Client: My target is a bacterial RelE/ParE family toxin from a type II toxin-antitoxin system: MWRVVDHPDAAVEYRRLDAREAVAVDNAIAKLALLGPSLPYPHSSAVRSAEKLRELRPRGGRSITRALYRQFGEVFVVGAYGPEAQHDRKGFAKACRDAELRLNQIEE

My starting binder is an antibody Fv: VH: QVQLQQSGAELVRPGTSVKISCKASGYSFKFLFMGWVKQRPGHGLEWIGDIFPALNKINYNEKFKGKATLTADTSSSTAYMQLSSLTSEDSAVYFCATQNGFKQYWGQGTTLTVSS VL: DIQMTQSSSSFSVSLGDRTTITCKASEDVSVFLAWFQQKPGNAPRLLISGATTLLTGVPSRFSGSGSGKDYTLSITSLQTEDVATYYCQQFRELPFTFGGGTKLEIK

In silico complex, binder last:
């Protein structure tokens, strides 16, 4: 099992999700914990603008929520939760920027 | 198999300080919040605060600001809580607890007795 | 701060009976609600988190339900080992807060 944890600011965002989205995110995190770096599309995808950032896609992408994460050794850290891009392009771009800023504070 | 091992019981005089430790194993210490909880008979459980060791980010319950000081040593995977200016109101069992998502793991507790 | 209220501080229950313990939050806590069992001299033991999710090793006679502000812990067939104090906790917003506890005793 891989460990998946939230950056402090992402933990606040997670706790503000409604119940349906929180459950969907929890199930997606469980898949990441099981498969780690081998978690395939549609459950995970690279973020084009960020070489070390990946997008976790609850319910195979059908959820409106995304978790933006990066691997630190044997641990994955979620840097931000935000909307999926087709639902809210600006919100997704902001989540990616927030995740990069937050995760860059953590030394590998 | 997450384990949190706390330091032993303390008997101290009013007006002094005490430092309680919580040594962690079985998880990625620096990437999870380590929290602290106070329990007194008749007062239930009170969350004191937590620390995220990788960033030294600390959240305090306002009730415990100035009373509790939280620190962490990532090299020893040990979190600390210092309690200052002790009074009889500080006599309690103190727990450390870590949380990942919906799961929580608790230490065994440290009994603090403040007696003149 | 979100206040957590457990309206009953204690009650006596017969072995084998079903019992419920309620917890009311002053604000919506969604699924960020946990239930703990504590026996004298021990740390609290996490039974249920995410309002409804039973932790590994917790007997299936325990269940959690509720949403929004109102949450319930149920024990469907009370055993002697279930004599304890039960606490709810919200972990949606800082400071995290606990209910006052409900002590179960055997008649």
């Amino acid at each position: 099992m891989w460990r998946v944890v939230d950056h402090p600011d992402a933990a606040v965002e997670y706790r503000r999700l409604d119940a349906r989205e929180a459950v969907a995110v929890d199930n997606a995190i469980a898949k990441l914990a099981l498969l780690g770096p081998s978690l395939p599309y549609p459950h995970s995808s690279a973020v084009r603008s960020a070489e070390k950032l990946r997008e976790l896609r609850p319910r195979g992408g059908r959820s409106i929520t995304r978790a933006l994460y990066r691997q630190f050794g044997e641990v994955f850290v979620v840097g931000a939760y935000g909307p999926e891009a087709q639902h809210d392009r600006k919100g997704f771009a902001k989540a990616c920027r927030d995740a990069e800023l937050r995760l860059n504070q953590i030394e590998e | 198999q997450v384990q949190l091992q706390q330091s032993g019981a303390e008997l101290v005089r009013p007006g002094t300080s005490v430092k309680i430790s919580c040594k962690a194993s079985g998880y990625s210490f620096k990437f999870l919040f380590m929290g602290w909880v106070k329990q007194r008979p008749g007062h239930g459980l009170e969350w004191i605060g937590d620390i995220f060791p990788a960033l030294n980010k600390i959240n305090y319950n306002e009730k415990f600001k100035g009373k509790a000081t939280l620190t962490a040593d990532t090299s020893s995977s040990t979190a600390y809580m210092q309690l200052s200016s002790l009074t009889s109101e500080d006599s309690a069992v103190y727990f450390c607890a870590t949380q990942n998502g919906f799961k929580q793991y608790w230490g065994q507790g440290t009994t603090l007795t403040v007696s003149s | 701060d979100i206040q957590m209220t457990q309206s009953s501080s204690s009650f006596s229950v017969s072995l084998g009976d079903r019992t419920t313990i309620t917890c009311k939050a002053s604000e919506d806590v969604s699924v960020f609600l946990a239930w703990f069992q504590q026996k004298p001299g021990n740390a609290p033991r996490l039974l249920i988190s995410g309002a409804t999710t039973l932790l590994t090793g917790v007997p299936s006679r325990f269940s959690g339900s509720g949403s929004g502000k109102d949450y319930t812990l149920s024990i469907t067939s009370l055993q002697t080992e279930d004599v304890a104090t039960y606490y709810c906790q919200q972990f949606r917003e800082l400071p995290f807060t606990f209910g006052g506890g409900t002590k179960l005793e055997i008649k």

What does the site look like?

Consultant: The structures here are computed rather than measured, and every verdict on binding is a prediction from a modelled interface. H: and L: mark the antibody's heavy and light chains, target residues have no prefix, and numbering is sequential along each chain.

The heavy chain covers a largely nonpolar surface. H:Phe31 lies against Val75, Val77 and Ile106, while H:Phe33, H:Phe52, H:Leu55 and H:Lys57 gather around Pro8. H:Asn100 hydrogen bonds to the backbone of Val4, in a strand. The light chain meets the stretch from Tyr14 to Ala22, especially Arg15.

Client: What does H:L55I do in CDR-H2?

Consultant: It is expected to enhance affinity, so this variant becomes the parent, the design that further mutations build on and are compared with. Leucine touches His7, Pro8 and Gln105; isoleucine keeps these and also reaches Ile106. Both are hydrophobic and equal in size, so branching nearer the backbone may simply fit this surface more neatly.

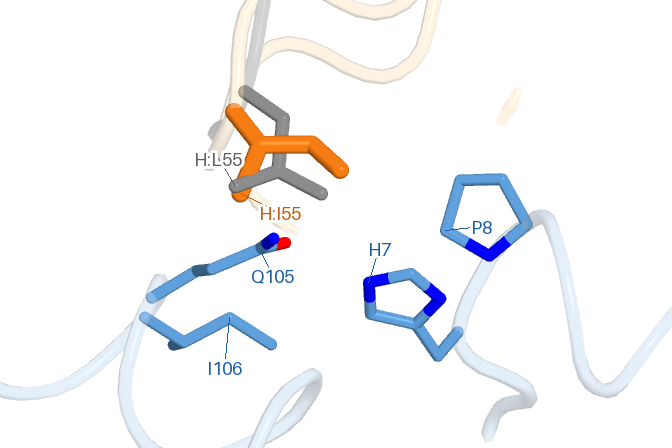
H:L55I beside His7, Pro8, Gln105 and Ile106, with the old side chain gray, the new one orange and target residues blue. Here and below, any dashes link polar atoms that lie close in one sampled model; the text goes by what most predictions agree on, which may be fewer bonds.

Client: And H:F52I, in the same loop?

Consultant: Predicted binding is far weaker, and the parent stays. The phenylalanine rests on Pro8, whereas the variant cannot be placed reliably on the target. Aromatic faces pair well with proline rings, and isoleucine probably cannot replace that flat surface.

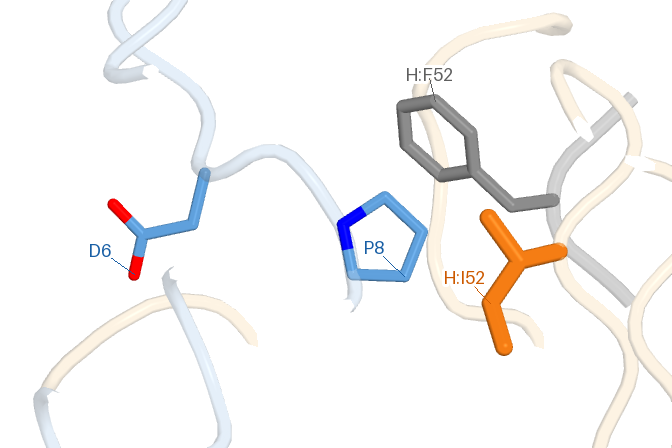
H:F52I near Asp6 and Pro8.

Client: What if H:F52I comes with H:K57V?

Consultant: The pair is predicted to bind far worse and is dropped. Both original side chains touch Pro8, and the variant has no dependable pose. Valine evidently does not rescue H:F52I, but its own effect cannot be separated out.

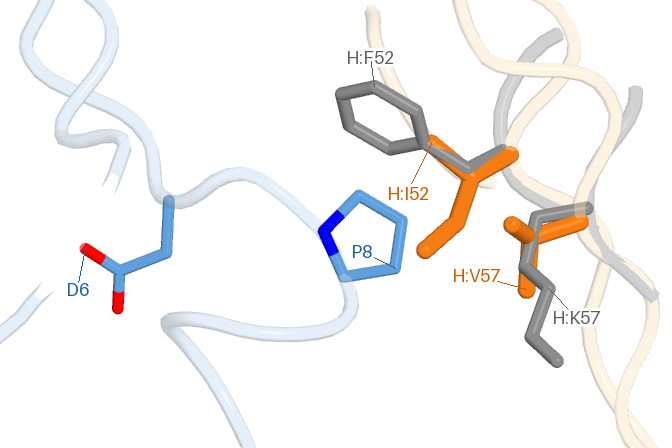
H:F52I and H:K57V laid onto the parent's pose, with Asp6 and Pro8.

Client: How does L:R92M fare in CDR-L3?

Consultant: It is expected to reduce affinity sharply, so arginine stays. L:Arg92 lies against Arg15 and hydrogen bonds with it, including to its backbone. Methionine is also long, but its side chain cannot donate a hydrogen bond. That may be the cost, though the variant's placement is too uncertain to tell.

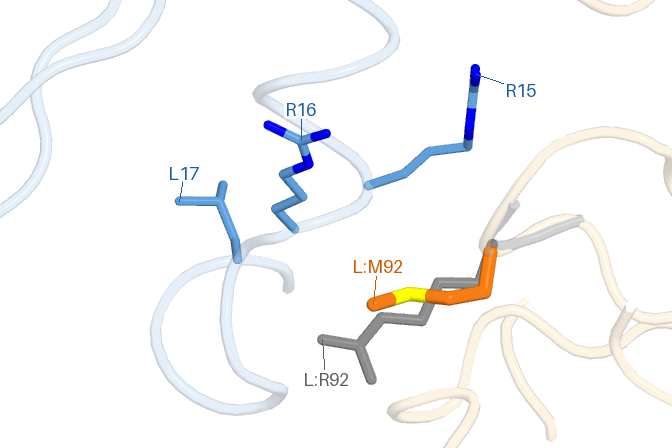
L:R92M laid onto the parent's pose, with Arg15, Arg16 and Leu17.

Client: What about H:F52V together with L:V31Y?

Consultant: Predicted binding is much weaker, and neither is kept. In the parent, H:Phe52 meets Pro8 and L:Val31, in CDR-L1, meets Ala19. No trustworthy pose emerges for the variant. Losing the ring over Pro8 is a plausible cause, but a bulky tyrosine beside Ala19 could contribute.

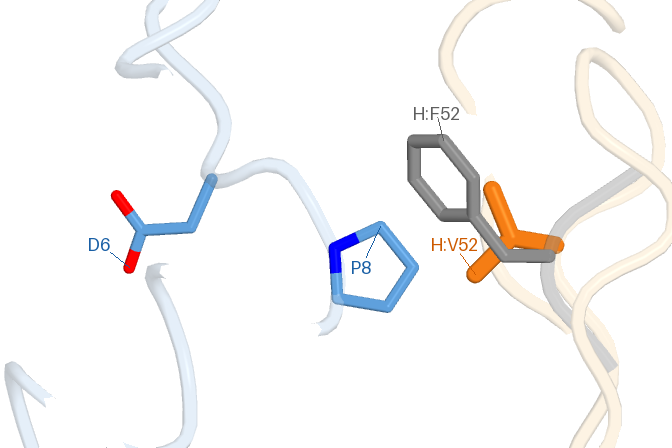
H:F52V superimposed on the parent's pose, near Asp6 and Pro8.

Client: Suppose CDR-L1 takes both L:V31L and L:F32H.

Consultant: Predicted binding is about the same, so the parent is retained. Leucine only grazes Ala19, where valine sits snugly. Histidine keeps the phenylalanine's contact with Arg15 but gives up Tyr14 and Ala22, and H:Phe102 also loses Tyr14 and Asp26. The contacts do not explain why these losses cost so little.

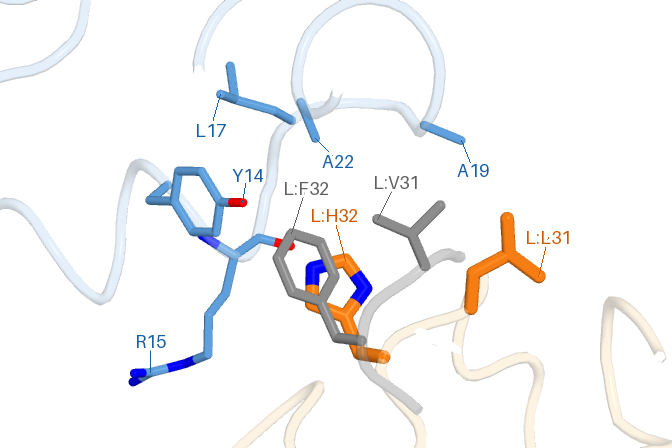
L:V31L and L:F32H with Tyr14, Arg15, Leu17, Ala19 and Ala22.

Client: What happens with H:I55E?

Consultant: That variant is predicted to bind far worse, and isoleucine remains. Its neighbours in the parent are His7, Pro8, Gln105 and Ile106; the glutamate's cannot be assigned with confidence. A carboxylate would probably have to shed water here without a good charged partner in return.

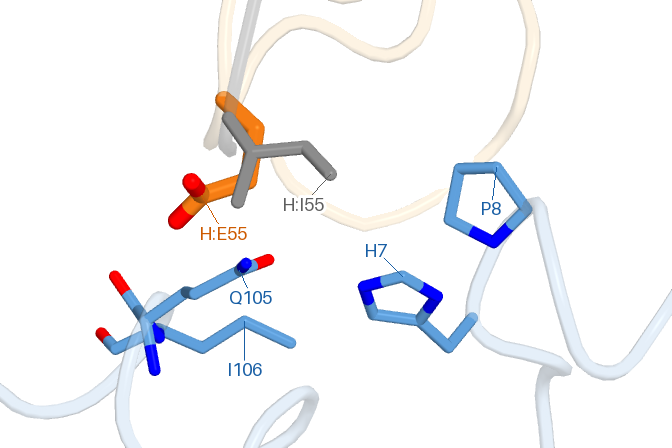
H:I55E laid onto the parent's pose, among His7, Pro8, Gln105 and Ile106.

Client: And H:F31W in CDR-H1?

Consultant: It is expected to reduce affinity greatly and is discarded. H:Phe31 nestles among Val5, Phe72, Val75, Val77 and Ile106. Tryptophan suits such a hydrophobic patch chemically, so its larger double ring may be the trouble, although there is no reliable pose to show a clash.

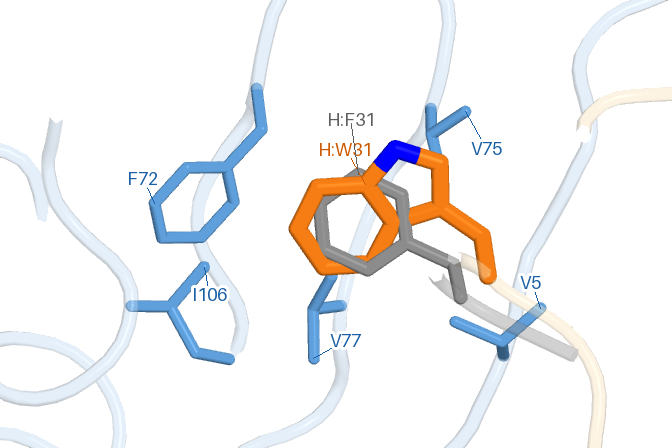
H:F31W on the parent's pose, with Val5, Phe72, Val75, Val77 and Ile106.

Client: What does H:G101R do in CDR-H3?

Consultant: Predicted binding is stronger, making this the new parent. Glycine has no lasting contact with the target. Arginine forms salt bridges with Asp6 and Asp26, lies against Tyr14 and Ile29, and hydrogen bonds to Tyr81. Next door, H:Phe102 shifts from Tyr14 and Asp26 to Ile29 and Ala30. The likely benefit is a long side chain that fills unused space and brings positive charge to acidic residues.

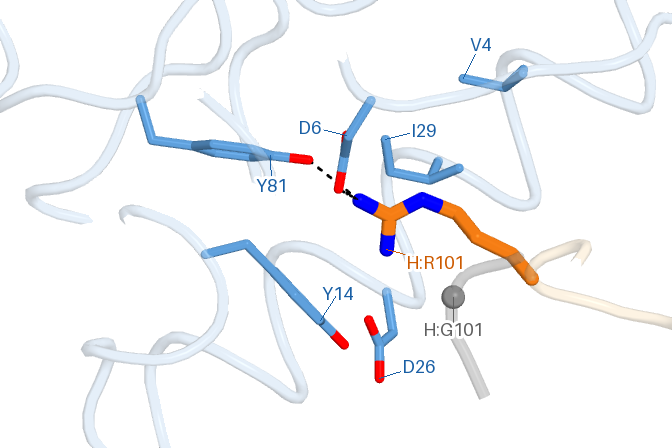
H:G101R with Val4, Asp6, Tyr14, Asp26, Ile29 and Tyr81.

Client: How about H:Y27F, back in CDR-H1?

Consultant: It is predicted to bind far worse, so tyrosine is kept. H:Tyr27 leans on Arg3, and the variant's position on the target is uncertain. Only a hydroxyl is removed. It might support the loop's shape, but the contact with Arg3 does not explain so large an effect.

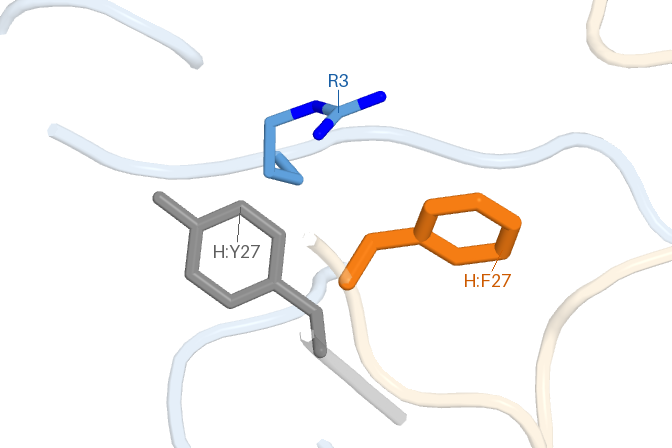
H:Y27F beside Arg3.

Client: What comes of pairing H:F52L with L:F32W?

Consultant: Together they are expected to reduce affinity severely, and the parent stands. The original rings touch Pro8 on the heavy side and Tyr14, Arg15 and Ala22 on the light side. With one ring removed, the other enlarged and no credible pose, this trial cannot apportion the loss.

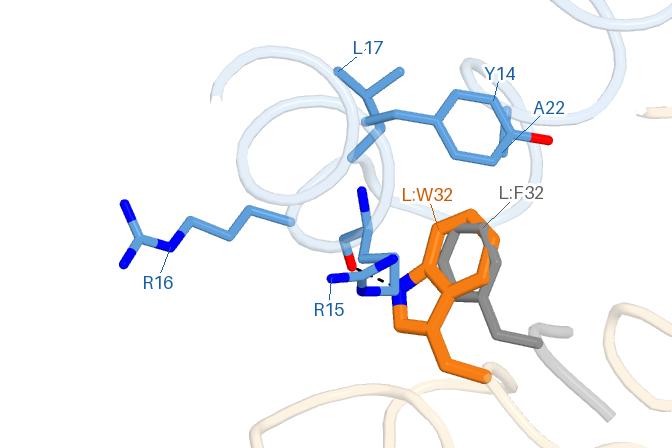
L:F32W with Tyr14, Arg15, Arg16, Leu17 and Ala22.

Client: And H:K103I with L:F91Y, in CDR-H3 and CDR-L3?

Consultant: This variant is predicted to bind better, and both mutations pass into the parent. Neither lysine nor isoleucine at H:103 steadily touches the target, and either ring at L:91 only brushes Arg15. The differences lie elsewhere: H:Leu32 gains Arg3 and Val5, and H:Asn100 gains a hydrogen bond to the Val4 backbone. Meanwhile H:Tyr27 leaves Arg3, H:Ala54 leaves Ile106, and H:Arg101 loses its salt bridge to Asp26. An indirect effect on how the loops sit is plausible, but neither mutation can be credited alone.

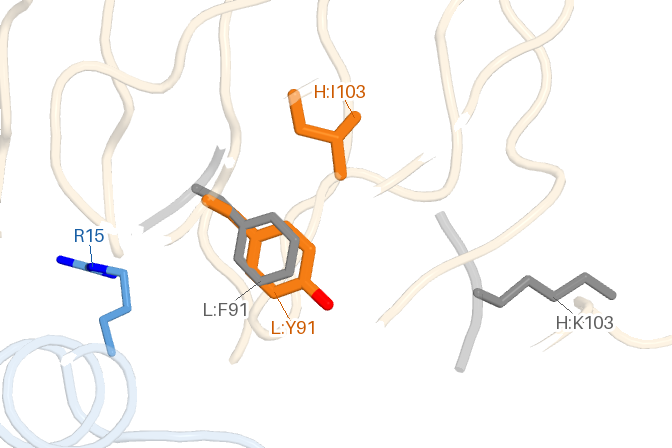
L:F91Y and H:K103I, shown with Arg15.

Client: What does H:F31Y give?

Consultant: Expected affinity is essentially unchanged, and phenylalanine stays. Tyrosine holds on to Phe72, Val75 and Ile106 but loses Val77. H:Ala54 and H:Ile55 pick up Ile106, while contacts from H:Lys30 to Glu107, H:Leu32 to Arg3 and H:Ile55 to His7 disappear. Set beside the tryptophan trial, this suggests that the patch accepts an added hydroxyl more readily than a second ring.

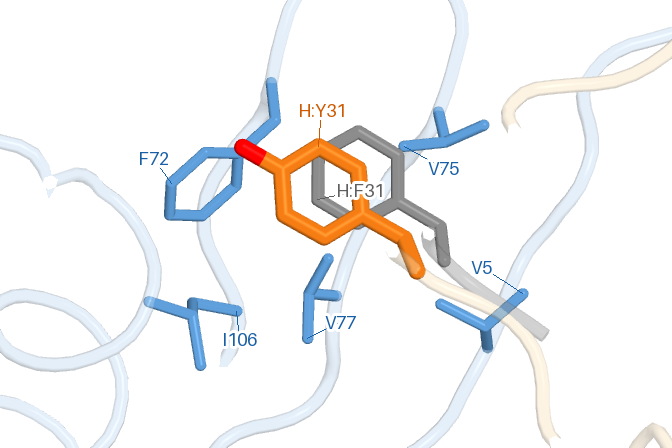
H:F31Y among Val5, Phe72, Val75, Val77 and Ile106.

Client: How do H:I55L and H:N100Q do together?

Consultant: Predicted binding is weaker, so neither is adopted. Leucine keeps His7, Pro8 and Gln105 and adds Ile106, which isoleucine does not reach in this parent. Glutamine preserves the hydrogen bond to the Val4 backbone and the contact with Val5, and also presses against Val4. H:Arg101 gains a hydrogen bond to Tyr81, while H:Leu32 loses Arg3. These contacts do not account for the decline. It agrees with the earlier preference for isoleucine, though glutamine may share responsibility.

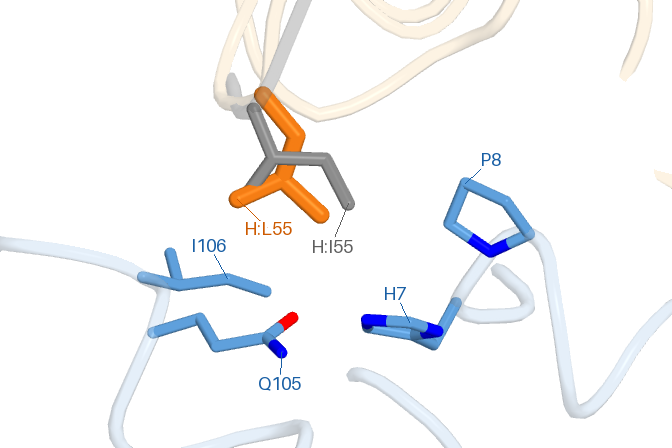
H:I55L with His7, Pro8, Gln105 and Ile106.

Client: What about H:I55W?

Consultant: It is predicted to bind worse, leaving the parent in place. Tryptophan keeps isoleucine's partners, adds Val77 and Ile106, and hydrogen bonds to the backbone of Arg102. H:Lys57 gains a salt bridge to Asp9, and the backbones of L:Tyr91 and L:Arg92 gain hydrogen bonds to Arg15. However, H:Leu32 comes away from Arg3 and Val5, and H:Phe33 from Pro8. The large ring may make its contacts at the expense of more valuable packing nearby.

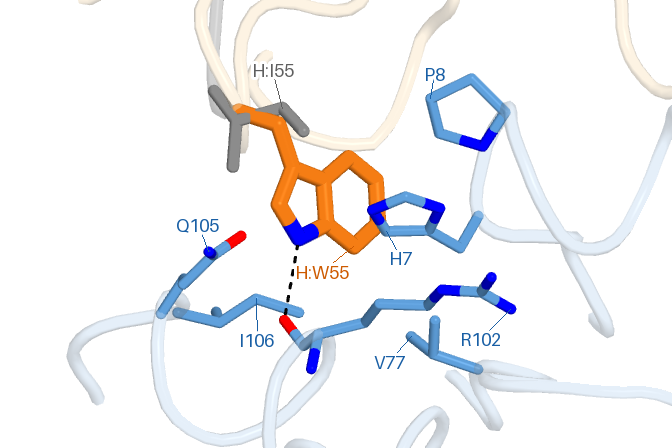
H:I55W with His7, Pro8, Val77, Arg102, Gln105 and Ile106.

Client: And H:F52L combined with L:F96Y?

Consultant: That pair is expected to reduce affinity greatly and is not kept. Leucine still touches Pro8, and the tyrosine in CDR-L3 rests against and hydrogen bonds to Arg15, which phenylalanine hardly reaches. H:Arg101 gains a hydrogen bond to Tyr81 but loses its bond to the Val4 backbone and its packing against Asp6, and H:Ile55 loses Gln105. Either mutation could contribute, though every variant lacking H:Phe52 has much weaker predicted binding.

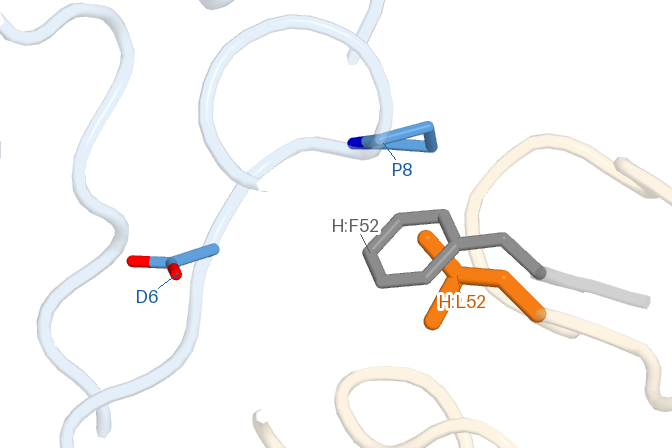
H:F52L near Asp6 and Pro8.

Client: Which design comes out best overall?

Consultant: The one carrying H:L55I, H:G101R, H:K103I and L:F91Y. It is predicted to bind far better than the start, and its interface is modelled with confidence. Its sequence is: VH: QVQLQQSGAELVRPGTSVKISCKASGYSFKFLFMGWVKQRPGHGLEWIGDIFPAINKINYNEKFKGKATLTADTSSSTAYMQLSSLTSEDSAVYFCATQNRFIQYWGQGTTLTVSS VL: DIQMTQSSSSFSVSLGDRTTITCKASEDVSVFLAWFQQKPGNAPRLLISGATTLLTGVPSRFSGSGSGKDYTLSITSLQTEDVATYYCQQYRELPFTFGGGTKLEIK

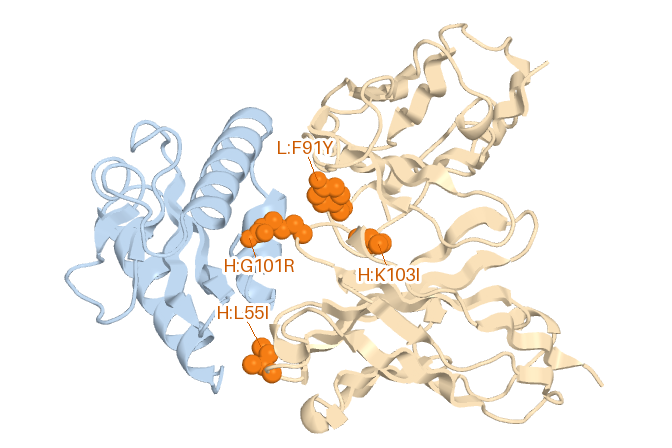
The whole final complex, with the target pale blue, the binder pale orange and the side chains that differ from the start as orange spheres.

Client: So what does this target want from a binder?

Consultant: The predictions favor close nonpolar packing around Pro8, with phenylalanine at H:52 and a compact, branched isoleucine at H:55, supported by H:Phe33 and H:Lys57. The patch around Phe72, Val75 and Ile106 suits a single aromatic ring at H:31. At H:101 they favor arginine, long and positive, pairing with Asp6 and lying along Tyr14 and Ile29, while H:Asn100 holds the Val4 backbone. They also favor keeping H:Tyr27, and L:Arg92 as a hydrogen bond donor to the backbone of Arg15 and Leu17. H:Ile103 and L:Tyr91 are supported only as a pair.

The predictions argue against aliphatic replacements at H:52, glutamate or tryptophan at H:55, tryptophan at H:31, and stripping the polar groups from H:Tyr27 or L:Arg92. Added contacts can accompany weaker predicted binding, so judge each new side chain by what its neighbours lose as well as by what it touches.